# Refining a minibinder against an acyl-CoA dehydrogenase family protein

A helix-borne tryptophan, with its broad aromatic ring, is the landmark of this site on an acyl-CoA dehydrogenase family protein from Gammaproteobacteria. The surrounding surface is mostly helical and mixes nonpolar, small polar and charged side chains. A 79-residue minibinder meets it with helices 1 and 3.

Target sequence: MNKLSKMEFASQDKAVDLDALCQEIRERACAGEFDNQAYVSQDIIEKLKKIGVYRALVPKRFGGEEWSPRQFCGLIETLSKADGSVGWVASFGMSPAYLGSLPEETLKELYQNGPDVVFAGGIFPPQP

Starting binder sequence: SSDRDRFRKRFAEVVIEKGEELLKRLEKKKTPKAKFRAKILKEKLKELKKMFRGNDTIDDETFEPAKTLLVMIFQFLSQ

All structures and binding changes described here are computed, and none has been checked by experiment. Each candidate makes one replacement in the current lead, meaning the best design so far, and is compared with it. The starting binder is the first lead.

## Candidate 1: E17W

E17W is predicted to impair binding severely. Glu17, on binder helix 1, forms a salt bridge with target Arg70. Tryptophan removes the negative charge and adds a bulky ring, and the binder can no longer be placed reliably on the target. Either the lost charge pairing or the added bulk could be responsible. The lead keeps Glu17.

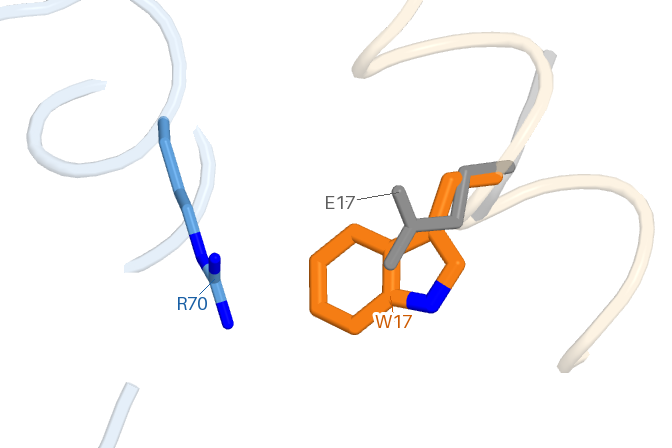
E17W beside target Arg70, with the old side chain in gray, the new one in orange and the target residue in blue. Here and below, any dashes link polar atoms that lie close in one sampled model; a bond that most other predictions lack is treated as absent in the text.

## Candidate 2: F7L

When F7L is introduced, the modelled complex is weaker. Phe7, on binder helix 1, rests against a nonpolar patch formed by target Leu57, Pro69 and Ala97. Leucine keeps Pro69 and Ala97 but loses Leu57. Binder Phe11 picks up target Leu57 and Ala97, and binder Leu70 reaches target Met94, yet these gains apparently cannot make up for the ring. Phe7 stays.

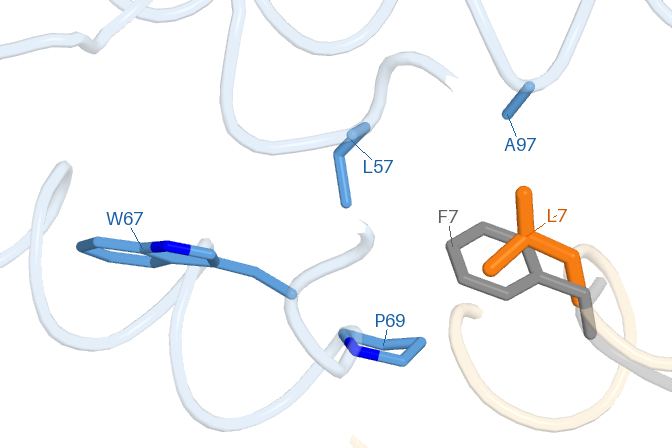
F7L with target Leu57, Trp67, Pro69 and Ala97.

## Candidate 3: F7H

The F7H variant is expected to be far less able to bind the target. No dependable bound arrangement emerges, so its contacts cannot be read. Histidine is aromatic, but it is smaller and much more polar than phenylalanine. A ring alone therefore seems insufficient for the nonpolar patch around target Leu57 and Pro69. The lead is unchanged.

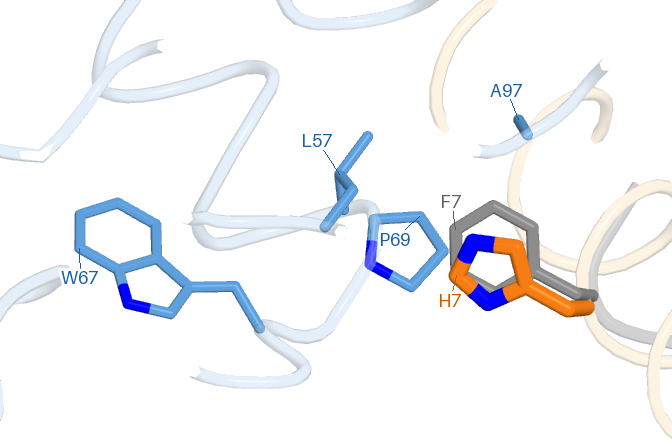
F7H with target Leu57, Trp67, Pro69 and Ala97.

## Candidate 4: R8L

Predicted binding under R8L is impaired. Arg8, on binder helix 1, donates a hydrogen bond to the backbone of target Ala97. Leucine's side chain cannot do this and finds no lasting partner. The binder also shifts: its Gln75 gains target Trp88, but its Asp60 and Glu64 lose target Tyr98, and its Phe63 loses target Met94. Arg8 may thus help position both helices, and it is retained.

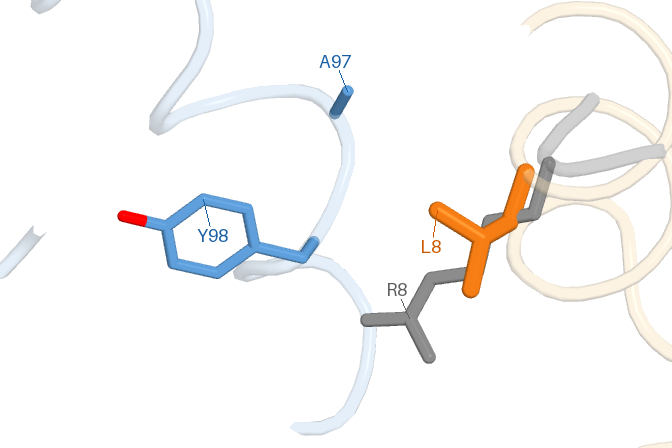
R8L with target Ala97 and Tyr98.

## Candidate 5: D60I

D60I, compared with the current lead, is predicted to reduce affinity. Asp60, on binder helix 3, lies against target Tyr98, and so does isoleucine. Elsewhere, binder Arg4 and Arg8 gain hydrogen bonds to the target's Gly100 backbone and Ser101, respectively, while binder Phe7 loses target Leu57. These mixed changes do not clearly explain the result. Asp60 stays.

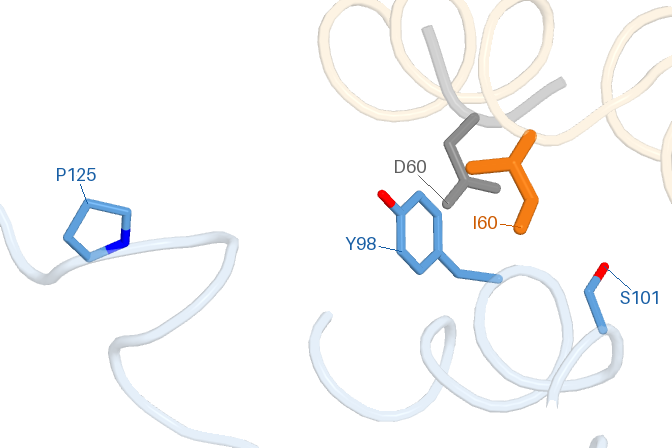
D60I with target Tyr98, Ser101 and Pro125.

## Candidate 6: F7M

F7M probably impairs binding, according to the prediction. Methionine keeps target Pro69 and Ala97 but gives up Leu57, which binder Phe11 takes over. New contacts from binder Arg8 to the target's Tyr98 backbone and from binder Leu70 to target Met94 do not rescue it. Together with leucine and histidine, this suggests that position 7 needs a side chain both broad and nonpolar. The lead keeps phenylalanine.

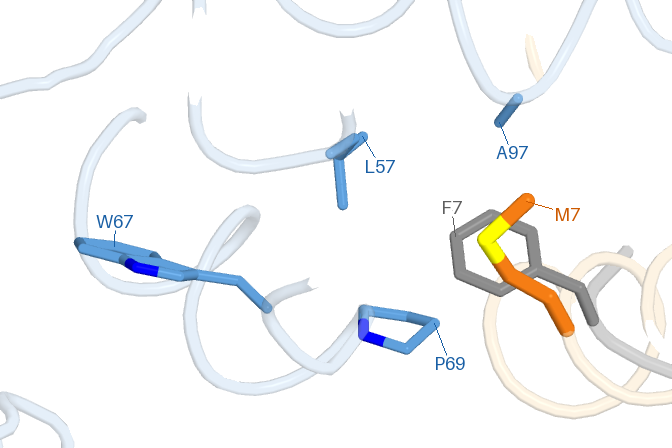
F7M with target Leu57, Trp67, Pro69 and Ala97.

## Candidate 7: S78T

With S78T, the computed complex is about as tight as before. Ser78, on binder helix 3, only grazes target Ser80 and Gly84. Threonine, larger by a methyl group, settles against target Gly84, Gly87 and Trp88.

The binder shifts as well. Target Ala97 trades binder Phe7 and Arg8 for Phe11 and Lys67, binder Phe11 loses target Phe72, and binder Glu21 approaches the similarly charged target Glu77. Gains and losses plausibly cancel, and S78T is not carried forward.

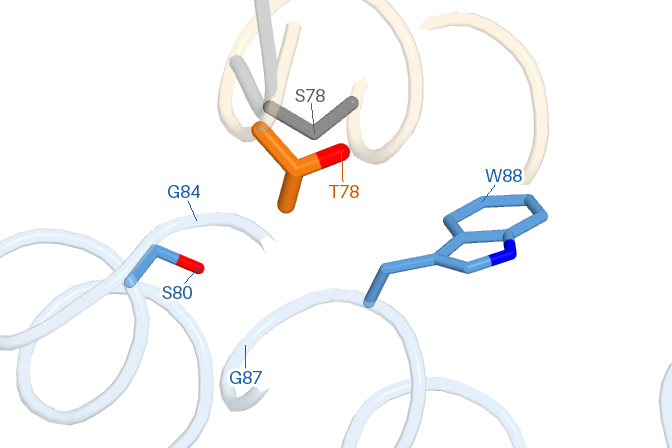
S78T with target Ser80, Gly84, Gly87 and Trp88, the old binder superimposed on the new pose.

## Candidate 8: R10N

The R10N variant is predicted to bind about as well as the lead. Arg10, on binder helix 1, leans on target Pro69, and the shorter, neutral asparagine does the same. Neither arginine's length nor its charge appears necessary for this contact. With nothing gained, the lead stands.

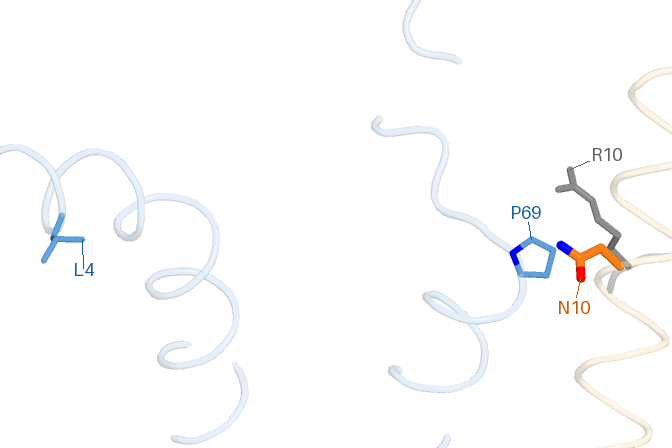
R10N with target Leu4 and Pro69.

## Candidate 9: V71Q

Modelled binding under V71Q is improved. Val71, on binder helix 3, sits against target Trp88. Glutamine preserves that contact, and its amide adds a hydrogen bond to target Ser91. One turn along the helix, binder Gln75 now meets Trp88 and bonds to the backbone of target Gly84. The likely benefit is that polar groups find partners while the tryptophan stays covered. V71Q is carried forward as the current lead.

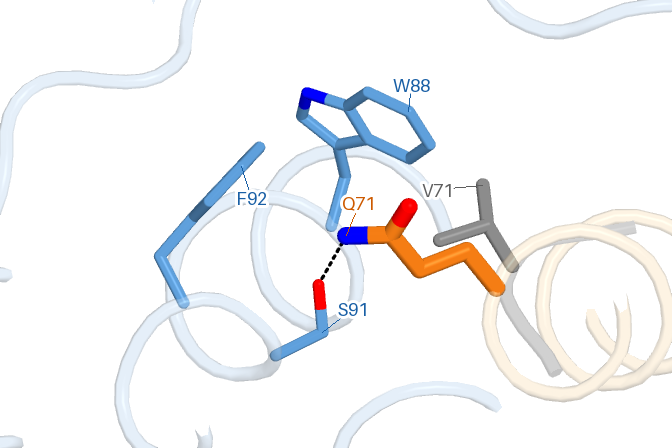
V71Q with target Trp88, Ser91 and Phe92.

## Candidate 10: R10L

Relative to the new lead, R10L is predicted to leave affinity about the same. Here binder Arg10 only brushes target Pro69, and leucine does no more. Charged, polar and nonpolar residues have now fared alike at this position, as one would expect at the edge of an interface. Arg10 remains.

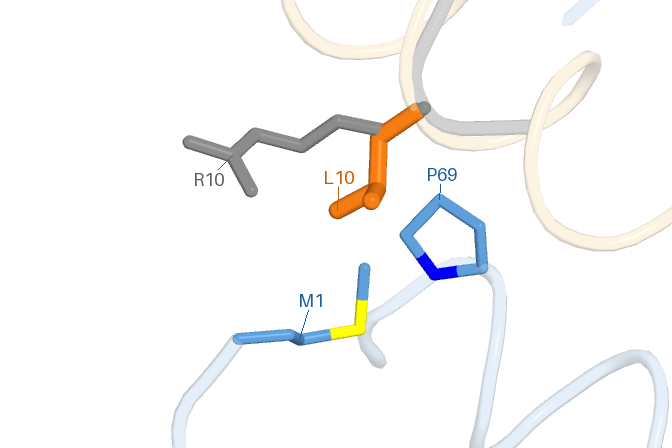
R10L with target Met1 and Pro69.

## Candidate 11: F74A

F74A is expected to improve binding. Phe74, on binder helix 3, presses against target Cys73, Ile76, Glu77 and Ser80, whereas alanine just skims target Ser80 and Gly84. With the ring gone, binder Leu70 reaches target Ile76 and binder Leu77 reaches target Lys81.

A reasonable inference is that the ring acts as a wedge, keeping its neighbours from settling onto the target helix. A side chain can touch a great deal and still be too large. F74A joins V71Q in the current lead.

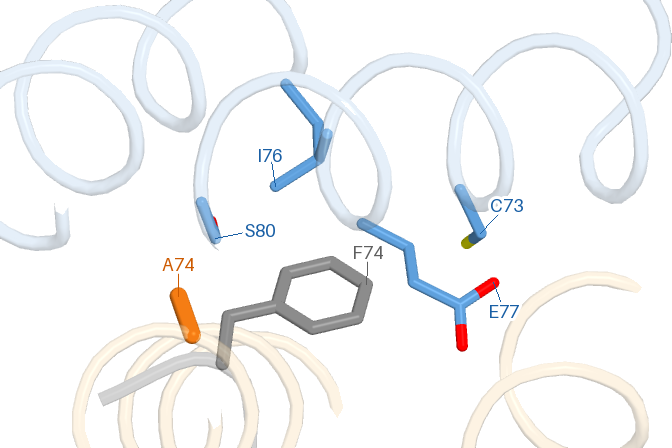
F74A with target Cys73, Ile76, Glu77 and Ser80.

## Candidate 12: L70F

When L70F is introduced, the predicted complex is weaker. Leu70, on binder helix 3, nestles against target Cys73 and Ile76. Phenylalanine keeps both and extends to target Phe72, Ser91 and Met94, so the contacts alone do not explain the decline. The rigid ring may crowd a space that leucine already fills well. Leu70 stays.

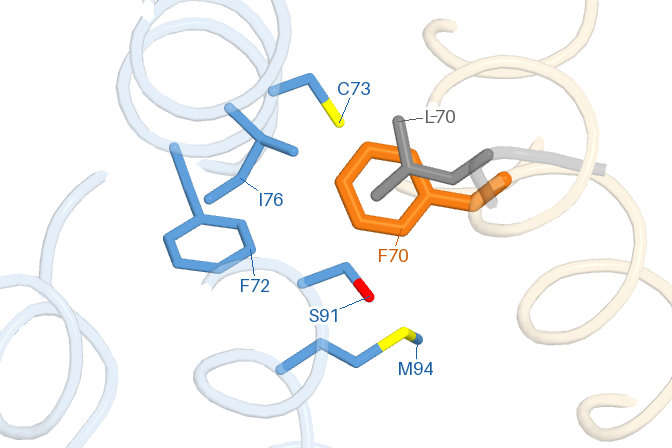
L70F with target Phe72, Cys73, Ile76, Ser91 and Met94.

## Candidate 13: V14I

V14I is expected to leave the binder about as able to bind as before. Val14, on binder helix 1, contacts target Pro69, Arg70 and Cys73, and isoleucine meets the same residues. Both side chains are branched and nonpolar, and the extra carbon seems to fit without adding anything useful. The lead keeps valine.

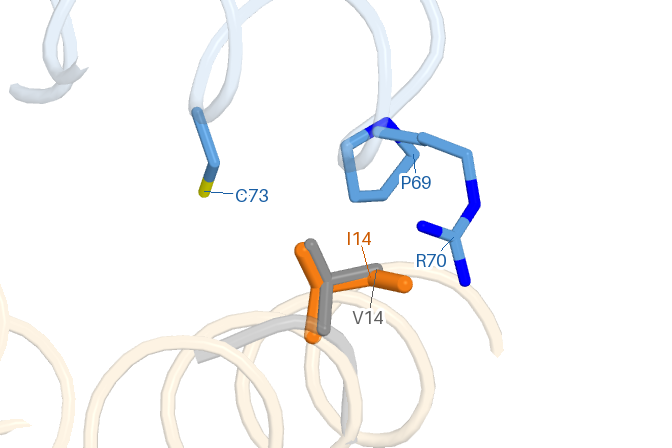
V14I with target Pro69, Arg70 and Cys73.

## Candidate 14: F11Y

Computed binding under F11Y is greatly impaired. Phe11, on binder helix 1, sits among target Pro69, Phe72, Cys73 and Met94. Tyrosine loses Phe72, and its hydroxyl gains no hydrogen bond to the target. Burying an unpaired polar group is generally costly, and this nonpolar hollow may also lack room for it. Phe11 is retained.

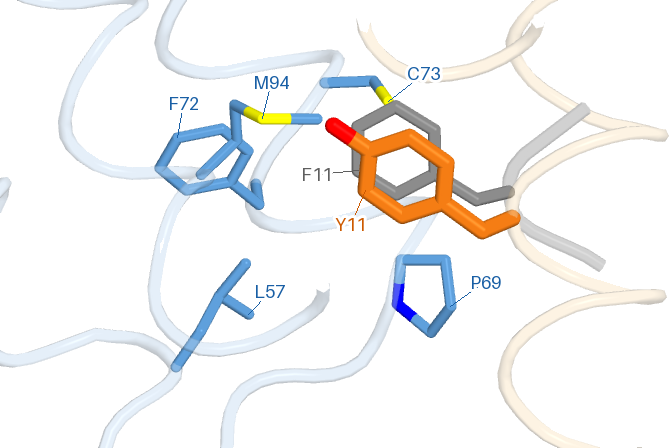
F11Y with target Leu57, Pro69, Phe72, Cys73 and Met94.

## Candidate 15: S78N

Compared with the current lead, S78N is predicted to roughly preserve affinity. Binder Ser78 makes only glancing contact with target Ser80, Asp83 and Gly84. Asparagine lies against Asp83 and hydrogen bonds to the backbone of target Ala82. That bond may simply replace one to water, leaving little net benefit. Ser78 stays.

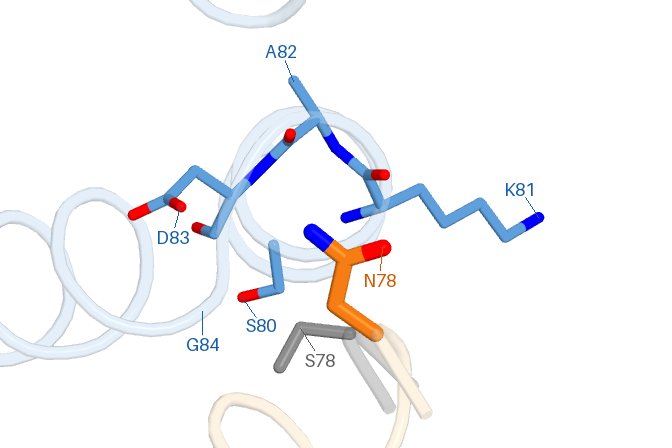
S78N with target Ser80, Lys81, Ala82, Asp83 and Gly84.

## Candidate 16: A74R

A74R is predicted to impair binding sharply. Binder Ala74 lightly touches target Ser80 and Gly84, while the arginine variant yields no trustworthy placement on the target. Since alanine also outperforms phenylalanine, limited space is a plausible cause, perhaps compounded by burying a charge. The lead keeps Ala74.

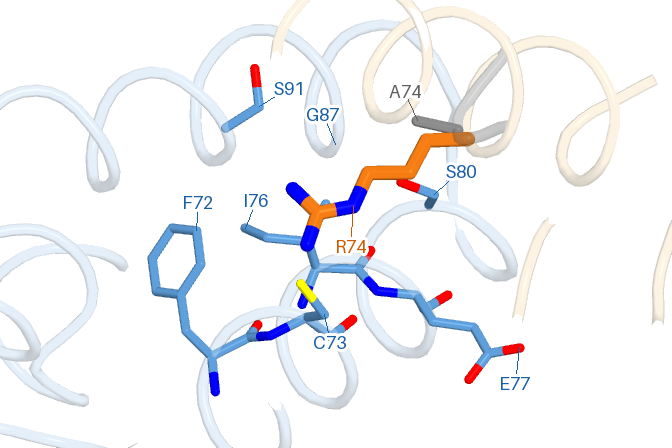
A74R superimposed on the earlier design's pose, with target Phe72, Cys73, Ile76, Glu77, Ser80, Gly87 and Ser91.

## Candidate 17: F11W

With F11W, the modelled complex is much weaker. Tryptophan retains all the target partners of binder Phe11 and adds Leu57, while binder Leu70 gains target Phe72. These contacts do not account for the loss. Since tyrosine also fares badly, the hollow may be closely matched to phenylalanine and intolerant of larger, more polar rings. The lead is unchanged.

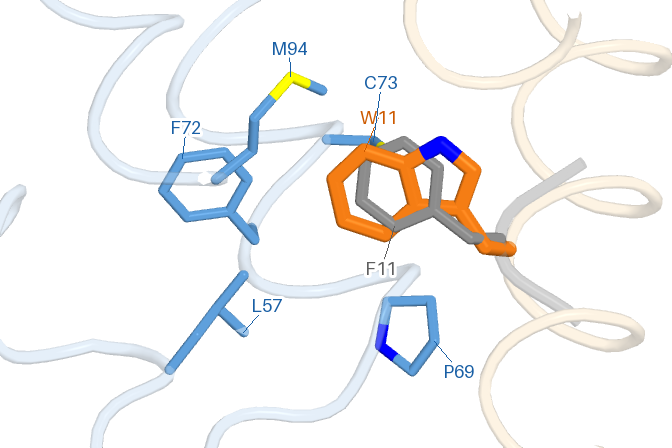
F11W with target Leu57, Pro69, Phe72, Cys73 and Met94.

## Candidate 18: Q75L

The Q75L variant is expected to bind about as well as the lead. In the current lead, Gln75 on binder helix 3 scarcely reaches target Trp88. Leucine makes fuller contact with that ring, as suits a nonpolar side chain, but binder Phe7 loses target Ala97. The two changes may offset each other, and Gln75 remains.

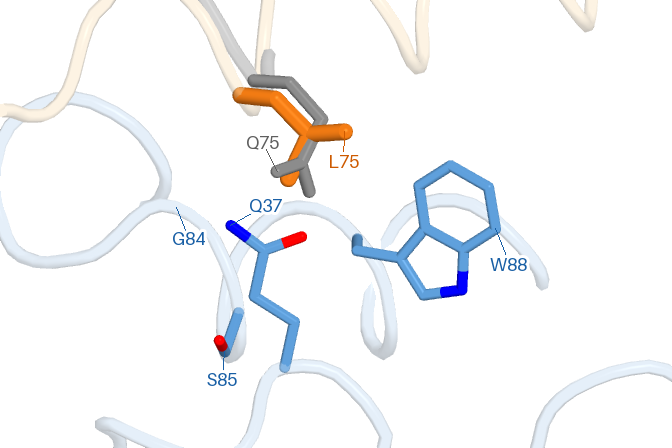
Q75L with target Gln37, Gly84, Ser85 and Trp88.

## The final design

The best design combines V71Q+F74A and is predicted to bind far better than the starting binder, with a confidently modelled interface.

Final binder sequence: SSDRDRFRKRFAEVVIEKGEELLKRLEKKKTPKAKFRAKILKEKLKELKKMFRGNDTIDDETFEPAKTLLQMIAQFLSQ

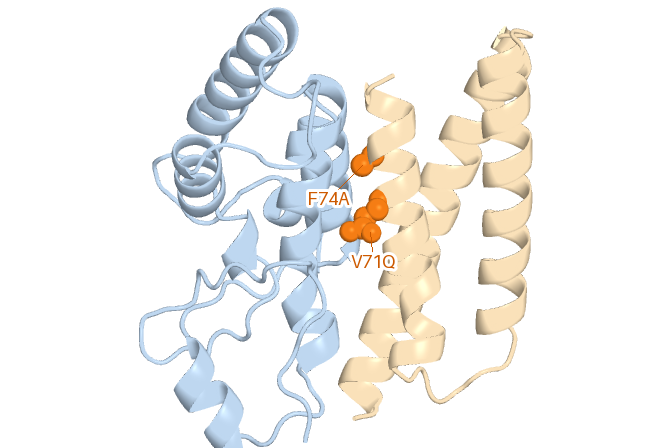
The whole final complex, with the target in pale blue, the binder in pale orange and the V71Q+F74A side chains as orange spheres.

## What this target wants from a binder

On binder helix 1, the predictions favor phenylalanine at positions 7 and 11, against the nonpolar surface around target Pro69. They also favor keeping Arg8 for its bond to the target's Ala97 backbone and Glu17 for its salt bridge with target Arg70. Position 14 accepts either valine or isoleucine.

On binder helix 3, they favor a medium-sized leucine at 70, a small alanine at 74, and glutamine at 71, which can both cover target Trp88 and bond to target Ser91. Aspartate is preferred to isoleucine at 60. Binder Phe63, Glu64 and Lys67 engage target Tyr98, and binder Lys18 and Leu77 engage target Glu77, although none of these positions is varied here. Binder positions 10, 75 and 78 tolerate the replacements tried without clear gain.

The predictions argue against smaller or more polar side chains at binder position 7, larger rings at 11, and added bulk at 70 or 74. Overall, they favor a close fit with well-paired polar groups over simply touching more of the target.